Q: Which surface of the bacterial toxin RelE does this nanobody cover?

Target: MLLCIIARQLKIGKIGGTYTLMYEIEYTPQAIEDLQFFRKNDQKQILDNIEIQLQYEPTVETRNRKQMRPNDLAAWELRIGKFRILYNVDEVVLIVEVQRIGEKQGNAFLFRGQQEDV

Starting nanobody: QVQLQESGGGLVQAGDSLRLSCTTSGSTSRILEVGWFRQAPGEEREFGASILGDSITFYADSVKGRFTISRDNAKNTVYLQMNSLKAEDTAVYYCAAVLRSPGGGPLQFDYWGQGTQVTVSS

Here is the predicted structure of the unmutated complex.
Amino acid sequence: MLLCIIARQLKIGKIGGTYTLMYEIEYTPQAIEDLQFFRKNDQKQILDNIEIQLQYEPTVETRNRKQMRPNDLAAWELRIGKFRILYNVDEVVLIVEVQRIGEKQGNAFLFRGQQEDV
Amino acid sequence: QVQLQESGGGLVQAGDSLRLSCTTSGSTSRILEVGWFRQAPGEEREFGASILGDSITFYADSVKGRFTISRDNAKNTVYLQMNSLKAEDTAVYYCAAVLRSPGGGPLQFDYWGQGTQVTVSS
């Protein structure tokens, strides 16, 4: 409780004259390790796109943001080219929690080169 | 369908305190966040403070430590206690609300009160 209050600042964006709440983006230890599997240029691309795409409307479906079928990892998927970001959203505290960062090959998700059925 | 009504504004001296009230009505169960914004003449409206849910609060740097936001759900009212007021706090103060959408749409301050004038003389 104390850590969340002290470490967190409300971010409000102004999009087209409308004040829009911004989500805080947090990464699980597994997601951090997943990210480190990629080259530094890919890491930057992934992190930049996570912020661009998830800060305002993480629960609005788009070509790149999709609700996932029920599973034990995450409710949402963000697509960044070949990369796949699995995340959950807490709308009460306005937090996006990135669970895993991987890539798609065919119908399979790969996390640190290991296939997962999701 | 939420209505917001501000009250408690007025003319005070620098160093004084003032408490603003924002009474909400209508579909109040859908309210996710209530915030206070302020607008001085010739300036853009700026964020002051907000309360998310019942207890998570946020403050702009310019008011942190001097203003306190709180909520009384039994009265559907959000309060802004303003202490150590300065001339630069002079503005019209608006309360605004963010409501949840069943479809998960963007979280925007779409509902606004009419505003209450706060004037701080030095």

A: It covers a largely hydrophobic patch of strands and neighbouring loops. In CDR3, binder Leu107 and Phe109 form backbone hydrogen bonds with target Leu21 and Tyr19, respectively. CDR2 meets target Arg8 to Leu10 and Val92 to Leu94, while framework aromatics lie against target Leu10, Ile12 and Tyr19. Numbering is sequential along each chain, with no antibody scheme. All structures and mutation effects here are computed predictions, not measurements.

Q: Call the best design at any point the template. Does the binder mutation Glu33Met undermine what the starting template does well?

A: No, it is predicted to build on it. In CDR1, Glu33 touches target Leu21, whereas methionine reaches target Leu10 too. A flexible nonpolar chain probably suits these leucines better than a carboxylate. Met33 joins the template.

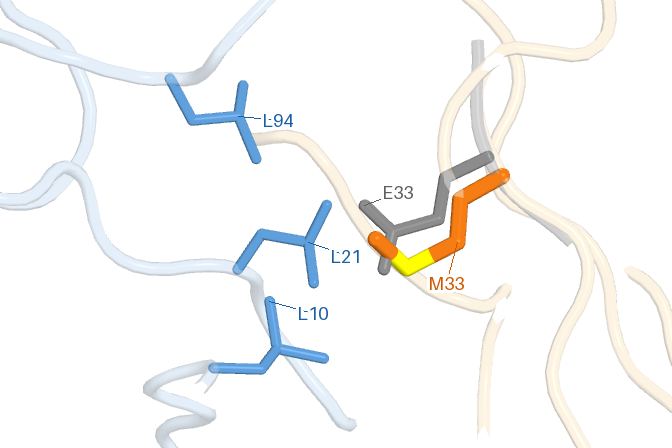
Glu33Met, with the old side chain gray, the new one orange, and target Leu10, Leu21 and Leu94 blue. Only one of the repeated predictions is pictured each time, with dashes for its possible hydrogen bonds; a bond that most other predictions lack is treated as absent in the text.

Q: If Thr57Leu/Pro106Leu were made, would binding suffer?

A: No, predicted binding improves greatly. Binder position 57, in CDR2, makes no stable contact before or after. In CDR3, Pro106 meets only target Glu57, while leucine also reaches target Ile15, Thr20 and Tyr56. Its backbone, now carrying the amide hydrogen that proline lacks, hydrogen-bonds to Glu57. Binder Gln108 gains a bond to target Ile15's backbone, and binder Phe37 and Phe109 replace Phe47 against target Ile12. The contacts point toward Leu106, but this trial cannot separate the mutations. Both enter the template.

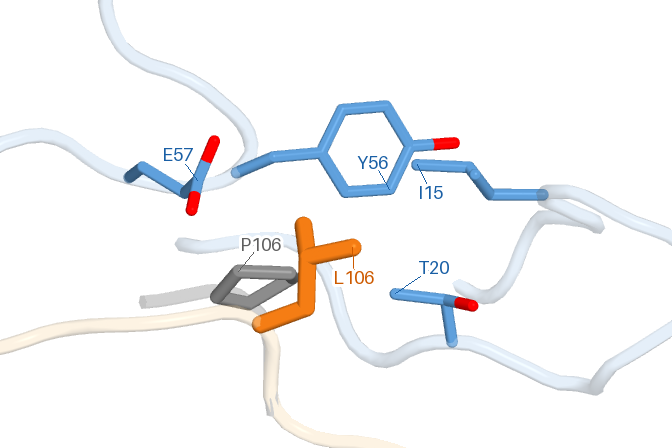
Pro106Leu beside target Ile15, Thr20, Tyr56 and Glu57.

Q: True or false: Leu107Ile/Phe109Trp would boost affinity.

A: False; predicted affinity falls sharply. These CDR3 residues pair with the target backbone in the template, and the variant cannot be placed reliably. Branching near the backbone or a bulkier ring might disturb that pairing.

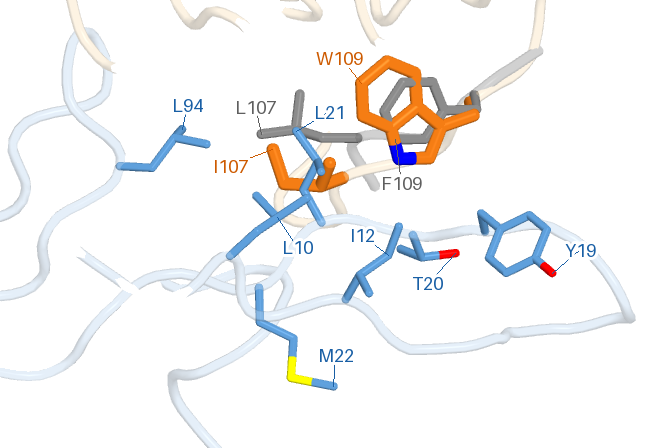
Leu107Ile/Phe109Trp laid onto the template's pose, near target Tyr19, Leu21 and Leu94.

Q: Is Ile56Ser/Phe58Leu a gain, a loss or neutral for binding?

A: A large predicted loss. In CDR2, serine gives up Ile56's contact with target Val93. Leucine keeps Phe58's contacts with target Arg8 and Leu10 but misses Gln9. Both side chains shrink, so reduced nonpolar coverage is a plausible cause.

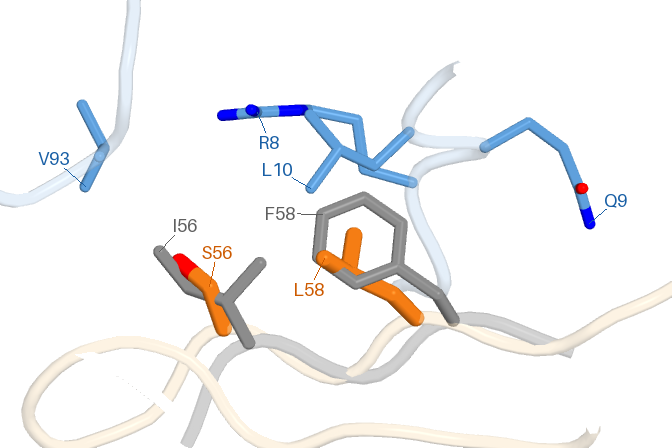
Ile56Ser/Phe58Leu with target Arg8, Gln9, Leu10 and Val93.

Q: How does Leu106Arg affect the bound state?

A: It is predicted to destabilise it. Arginine forms a salt bridge with target Glu57, but loses the backbone bond to that residue and the contact with target Tyr56. Pairing charges apparently does not make up for leucine's fit.

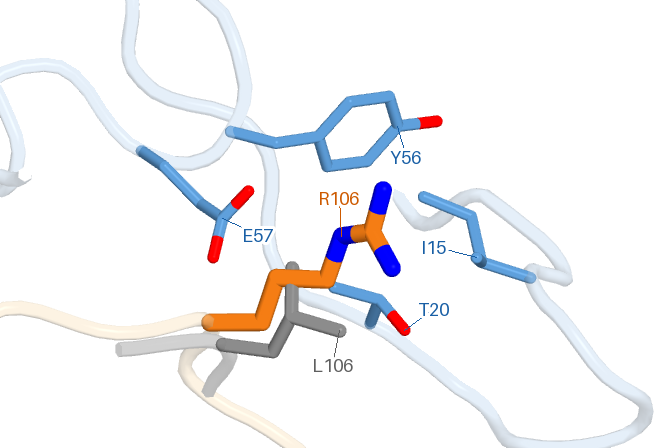
Leu106Arg among target Ile15, Thr20, Tyr56 and Glu57.

Q: Does Leu32Ile strengthen or weaken the complex?

A: Neither; predicted binding is about level. This CDR1 residue trades contact with target Leu94 for a glancing touch on target Leu21. A similar hydrophobic side chain seems tolerated, but the template keeps Leu32.

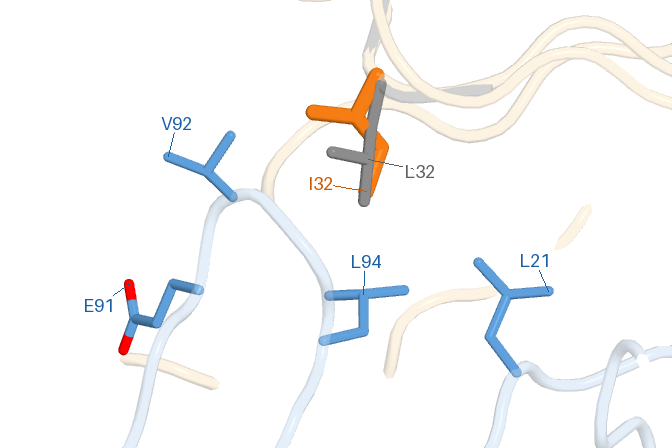
Leu32Ile near target Leu21, Glu91, Val92 and Leu94.

Q: Does Leu32Thr/Gly104Ala undermine the template?

A: Yes, predicted binding weakens. The smaller, more polar threonine loses target Leu94. In CDR3, Gly104 only brushes target Glu57, Thr59 and Val60, and alanine's contacts are just as faint, seemingly offering little in return.

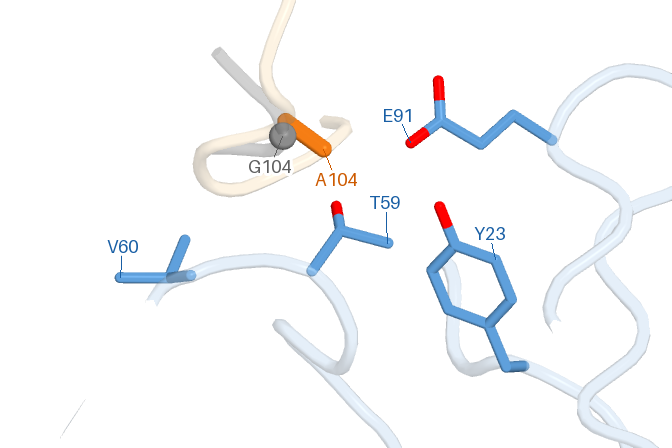
Gly104Ala near target Tyr23, Thr59, Val60 and Glu91.

Q: Would binding suffer with Leu106Val/Phe109Tyr?

A: Yes, severely, according to the prediction. No dependable bound arrangement emerges, so new contacts cannot explain it. Valine may lack leucine's reach, and tyrosine adds a hydroxyl to a ring that sits among target Ile12, Tyr19 and Leu21 in the template.

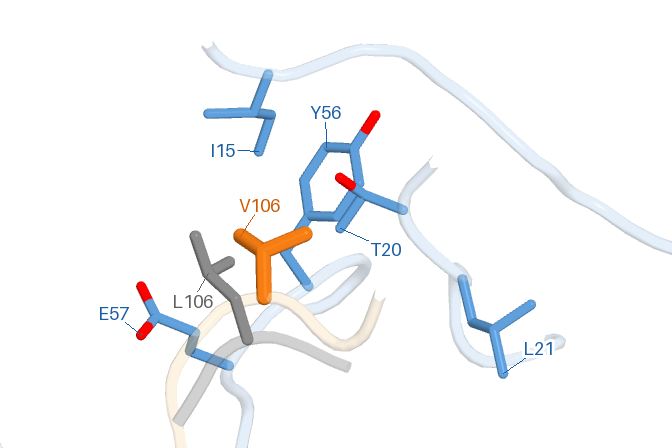
Leu106Val laid onto the template's pose, near target Ile15, Thr20, Tyr56 and Glu57.

Q: True or false: Phe58Leu/Gly104Gln would raise affinity.

A: False; expected affinity drops steeply. Leu58 keeps target Leu10 but exchanges Arg8 and Gln9 for Lys11 and Ile12, while Gln104 merely grazes target Val60. Binder Leu106 also loses target Tyr56, suggesting that the disturbance spreads beyond the mutated sites.

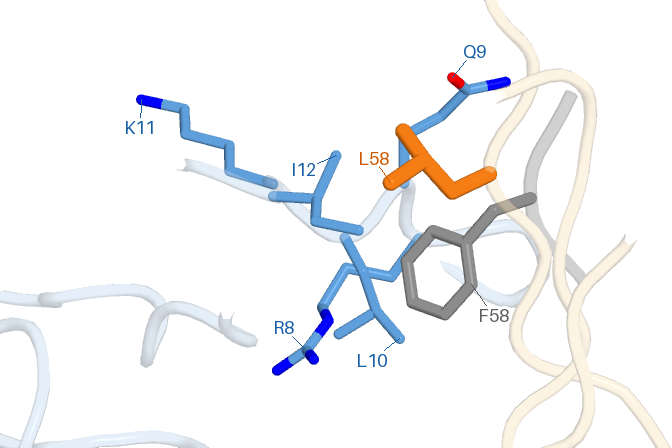
Phe58Leu alongside target Arg8 through Ile12.

Q: Would you label Ile56Tyr/Gly104Val a gain, a loss or neutral?

A: A predicted loss. The new tyrosine contacts target Arg8 instead of Val93, and valine finds no lasting partner. Binder Leu106 also loses its backbone bond to target Glu57, perhaps because the loop relies on glycine's flexibility.

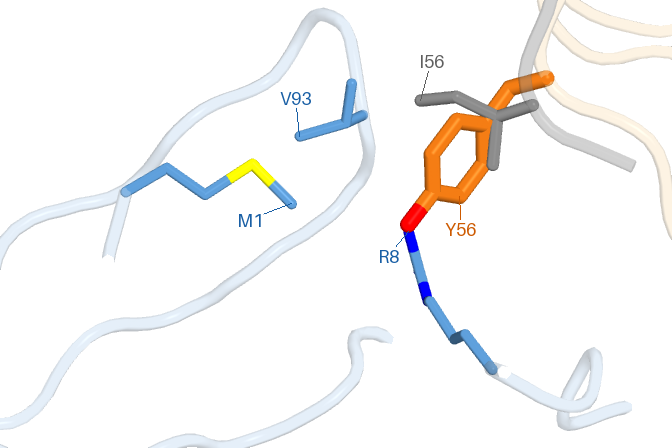
Ile56Tyr with target Met1, Arg8 and Val93.

Q: How would you characterise the impact of Leu32Pro on the bound state?

A: The modelled complex is strongly destabilised. Proline loses target Leu94 and the nanobody shifts: binder Met33 leaves target Leu10, and binder Leu52 and Ile56 leave target Val93. Since isoleucine gives up the Leu94 contact without evident cost, proline's backbone constraint is the likelier cause.

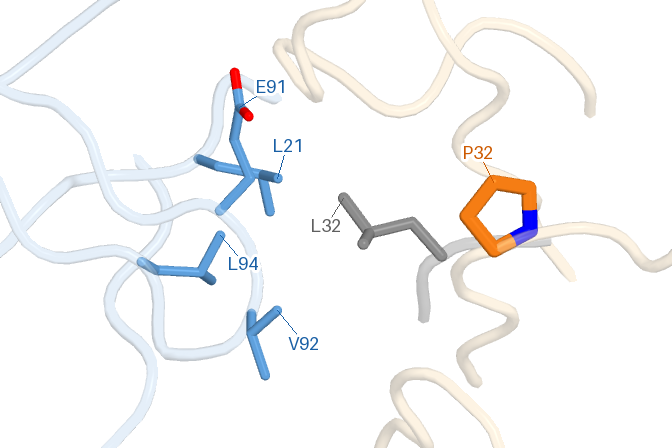
Leu32Pro near target Leu21, Glu91, Val92 and Leu94.

Q: Does Val98Ala/Leu106Pro strengthen or weaken the complex?

A: It is predicted to weaken it greatly. In CDR3, alanine scarcely reaches target Leu21, which Val98 rests against. Proline keeps only its contact with target Glu57, without the backbone bond. Both losses may contribute.

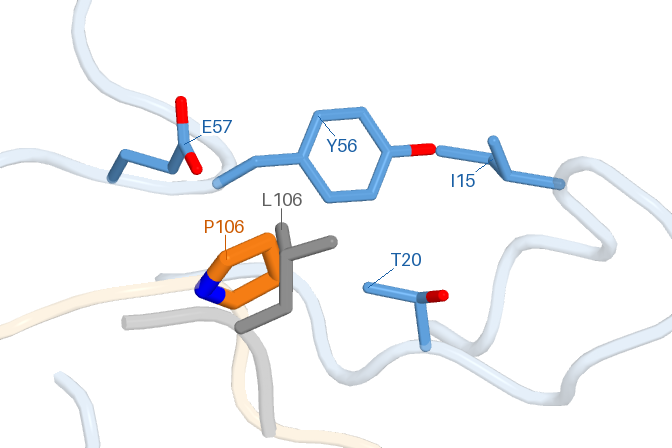
Leu106Pro beside target Ile15, Thr20, Tyr56 and Glu57.

Q: Does Phe58Ile/Leu107Pro undermine what the template does well?

A: Yes, predicted binding is far poorer. The variant has no trustworthy placement, so any explanation is tentative. Proline cannot donate a backbone hydrogen bond where Leu107 pairs with target Leu21, and isoleucine removes the ring covering target Arg8 to Leu10.

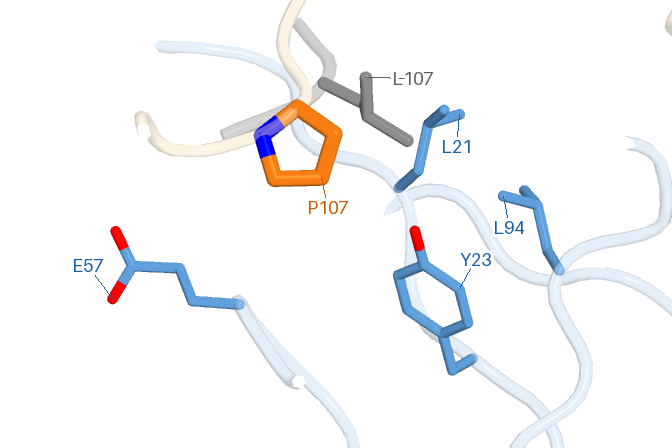
Leu107Pro with target Leu21, Tyr23, Glu57 and Leu94.

Q: If Ser50Asp/Ile56Leu were made, would binding suffer?

A: Yes, the computed decline is large. Leucine preserves the contact with target Val93, while binder position 50, also in CDR2, goes from skimming target Leu10 to skimming Ile12. A charge near these hydrophobic residues may be costly, though the trial does not isolate it.

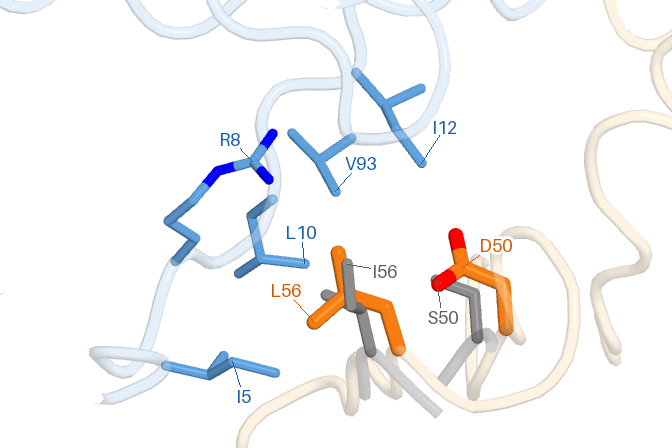
Ser50Asp/Ile56Leu near target Leu10, Ile12 and Val93.

Q: True or false: Phe58Tyr/Leu106Phe would boost affinity.

A: False; predicted affinity goes down. Both rings retain their predecessors' neighbours, but binder position 106 loses its backbone bond to target Glu57, and binder Gln108 its bond to target Ile15. Touching the same residues apparently does not guarantee the same fit.

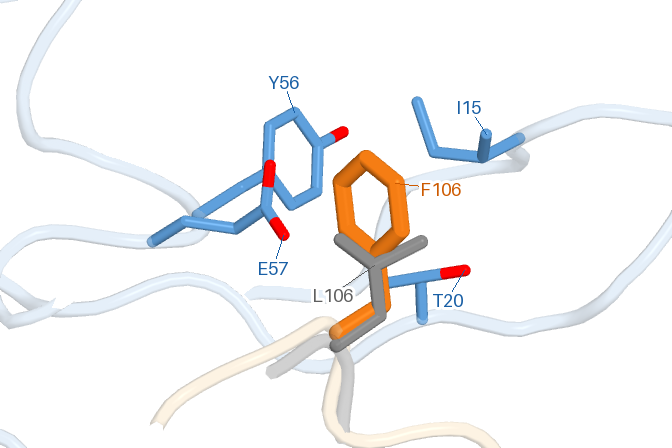
Leu106Phe among target Ile15, Thr20, Tyr56 and Glu57.

Q: Gain, loss or neutral for Leu32Lys/Leu106Pro?

A: A loss in predicted binding. Lysine swaps contact with target Leu94 for a hydrogen bond to target Glu91's backbone. Proline again gives up target Ile15, Thr20, Tyr56 and the bond to Glu57, and the new interaction seems insufficient to compensate.

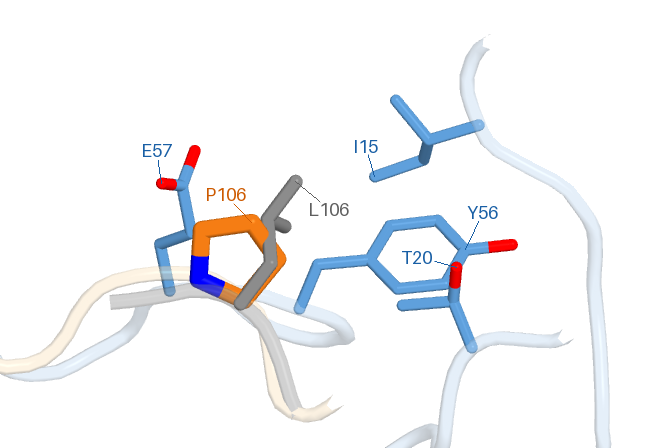
Leu106Pro with target Ile15, Thr20, Tyr56 and Glu57.

Q: What does Gly104Pro/Leu106Phe do to the bound state?

A: It is predicted to destabilise it markedly. Proline makes firmer contact with target Val60 than glycine does, but Phe106 again lacks the backbone bond to target Glu57. A stiffer, bulkier loop may fit less well despite the added contact.

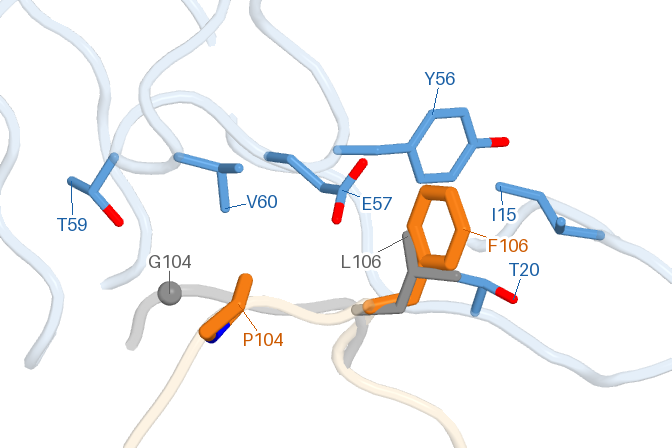
Gly104Pro/Leu106Phe near target Tyr56, Glu57, Thr59 and Val60.

Q: Does Met33Leu/Phe109Trp strengthen or weaken the complex?

A: It weakens the modelled complex greatly. Leu33 retains target Leu10 but loses Leu21. Trp109 keeps the backbone pairing with target Tyr19 but loses target Ile12. Both replacements are hydrophobic, so shape probably matters at one or both sites.

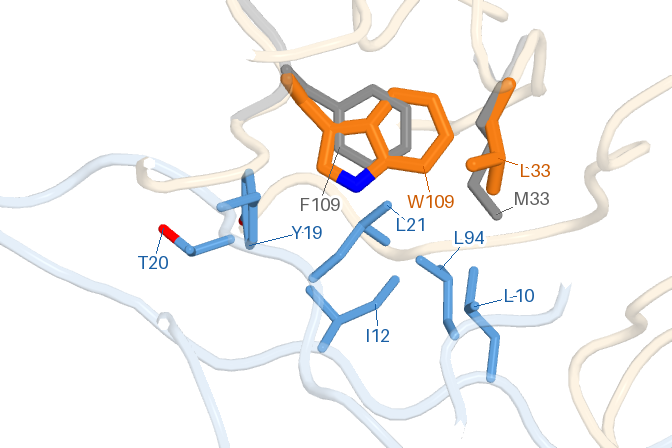
Met33Leu/Phe109Trp with target Leu10, Ile12, Tyr19 and Leu21.

Q: Does Ser101Ala/Leu106Pro undermine the template?

A: Yes, by a wide predicted margin. Binder position 101, in CDR3, has no persistent target contact as either residue, while proline again retreats to target Glu57 and loses the backbone bond. That resembles the other Leu106Pro trials, although an indirect effect of alanine remains possible.

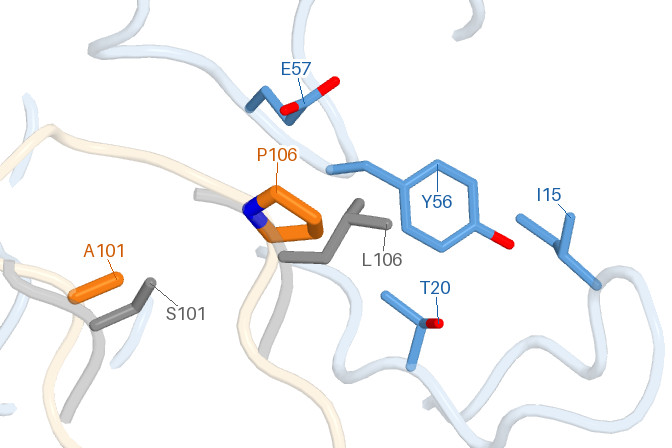
Ser101Ala/Leu106Pro with target Ile15, Thr20, Tyr56 and Glu57.

Q: Which design comes out best overall?

A: The template carrying Glu33Met/Thr57Leu/Pro106Leu. It is predicted to bind far better than the starting nanobody, with a confidently modelled interface.

Final nanobody: QVQLQESGGGLVQAGDSLRLSCTTSGSTSRILMVGWFRQAPGEEREFGASILGDSILFYADSVKGRFTISRDNAKNTVYLQMNSLKAEDTAVYYCAAVLRSPGGGLLQFDYWGQGTQVTVSS

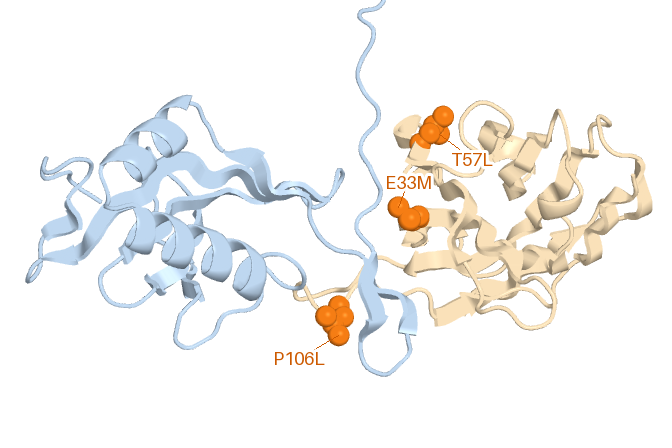
The final complex, with RelE pale blue, the nanobody pale orange and the Glu33Met/Thr57Leu/Pro106Leu side chains as orange spheres.

Q: What does this target want from a binder?

A: The predictions favor backbone pairing surrounded by well-fitted hydrophobic side chains. Binder Leu107 and Phe109 pair with target Leu21 and Tyr19, supported by framework Phe37 and Trp112, while binder Gln108 hydrogen-bonds to target Ile15 and Thr20. At binder position 33, they favor flexible, nonpolar methionine spanning target Leu10 and Leu21. At binder position 106, they favor leucine, which reaches target Ile15, Thr20 and Tyr56 while its backbone bonds to Glu57.

Around that core, they favor an aliphatic residue at binder position 32, binder Ile56 against target Val93, and binder Phe58 over target Arg8 to Leu10. They disfavor arginine at binder position 106 and proline at 32. Paired mutations, where blame is less certain, also argue against proline at binder positions 106 and 107, larger rings at 109, aspartate at 50, and replacing Ile56, Phe58 or Gly104.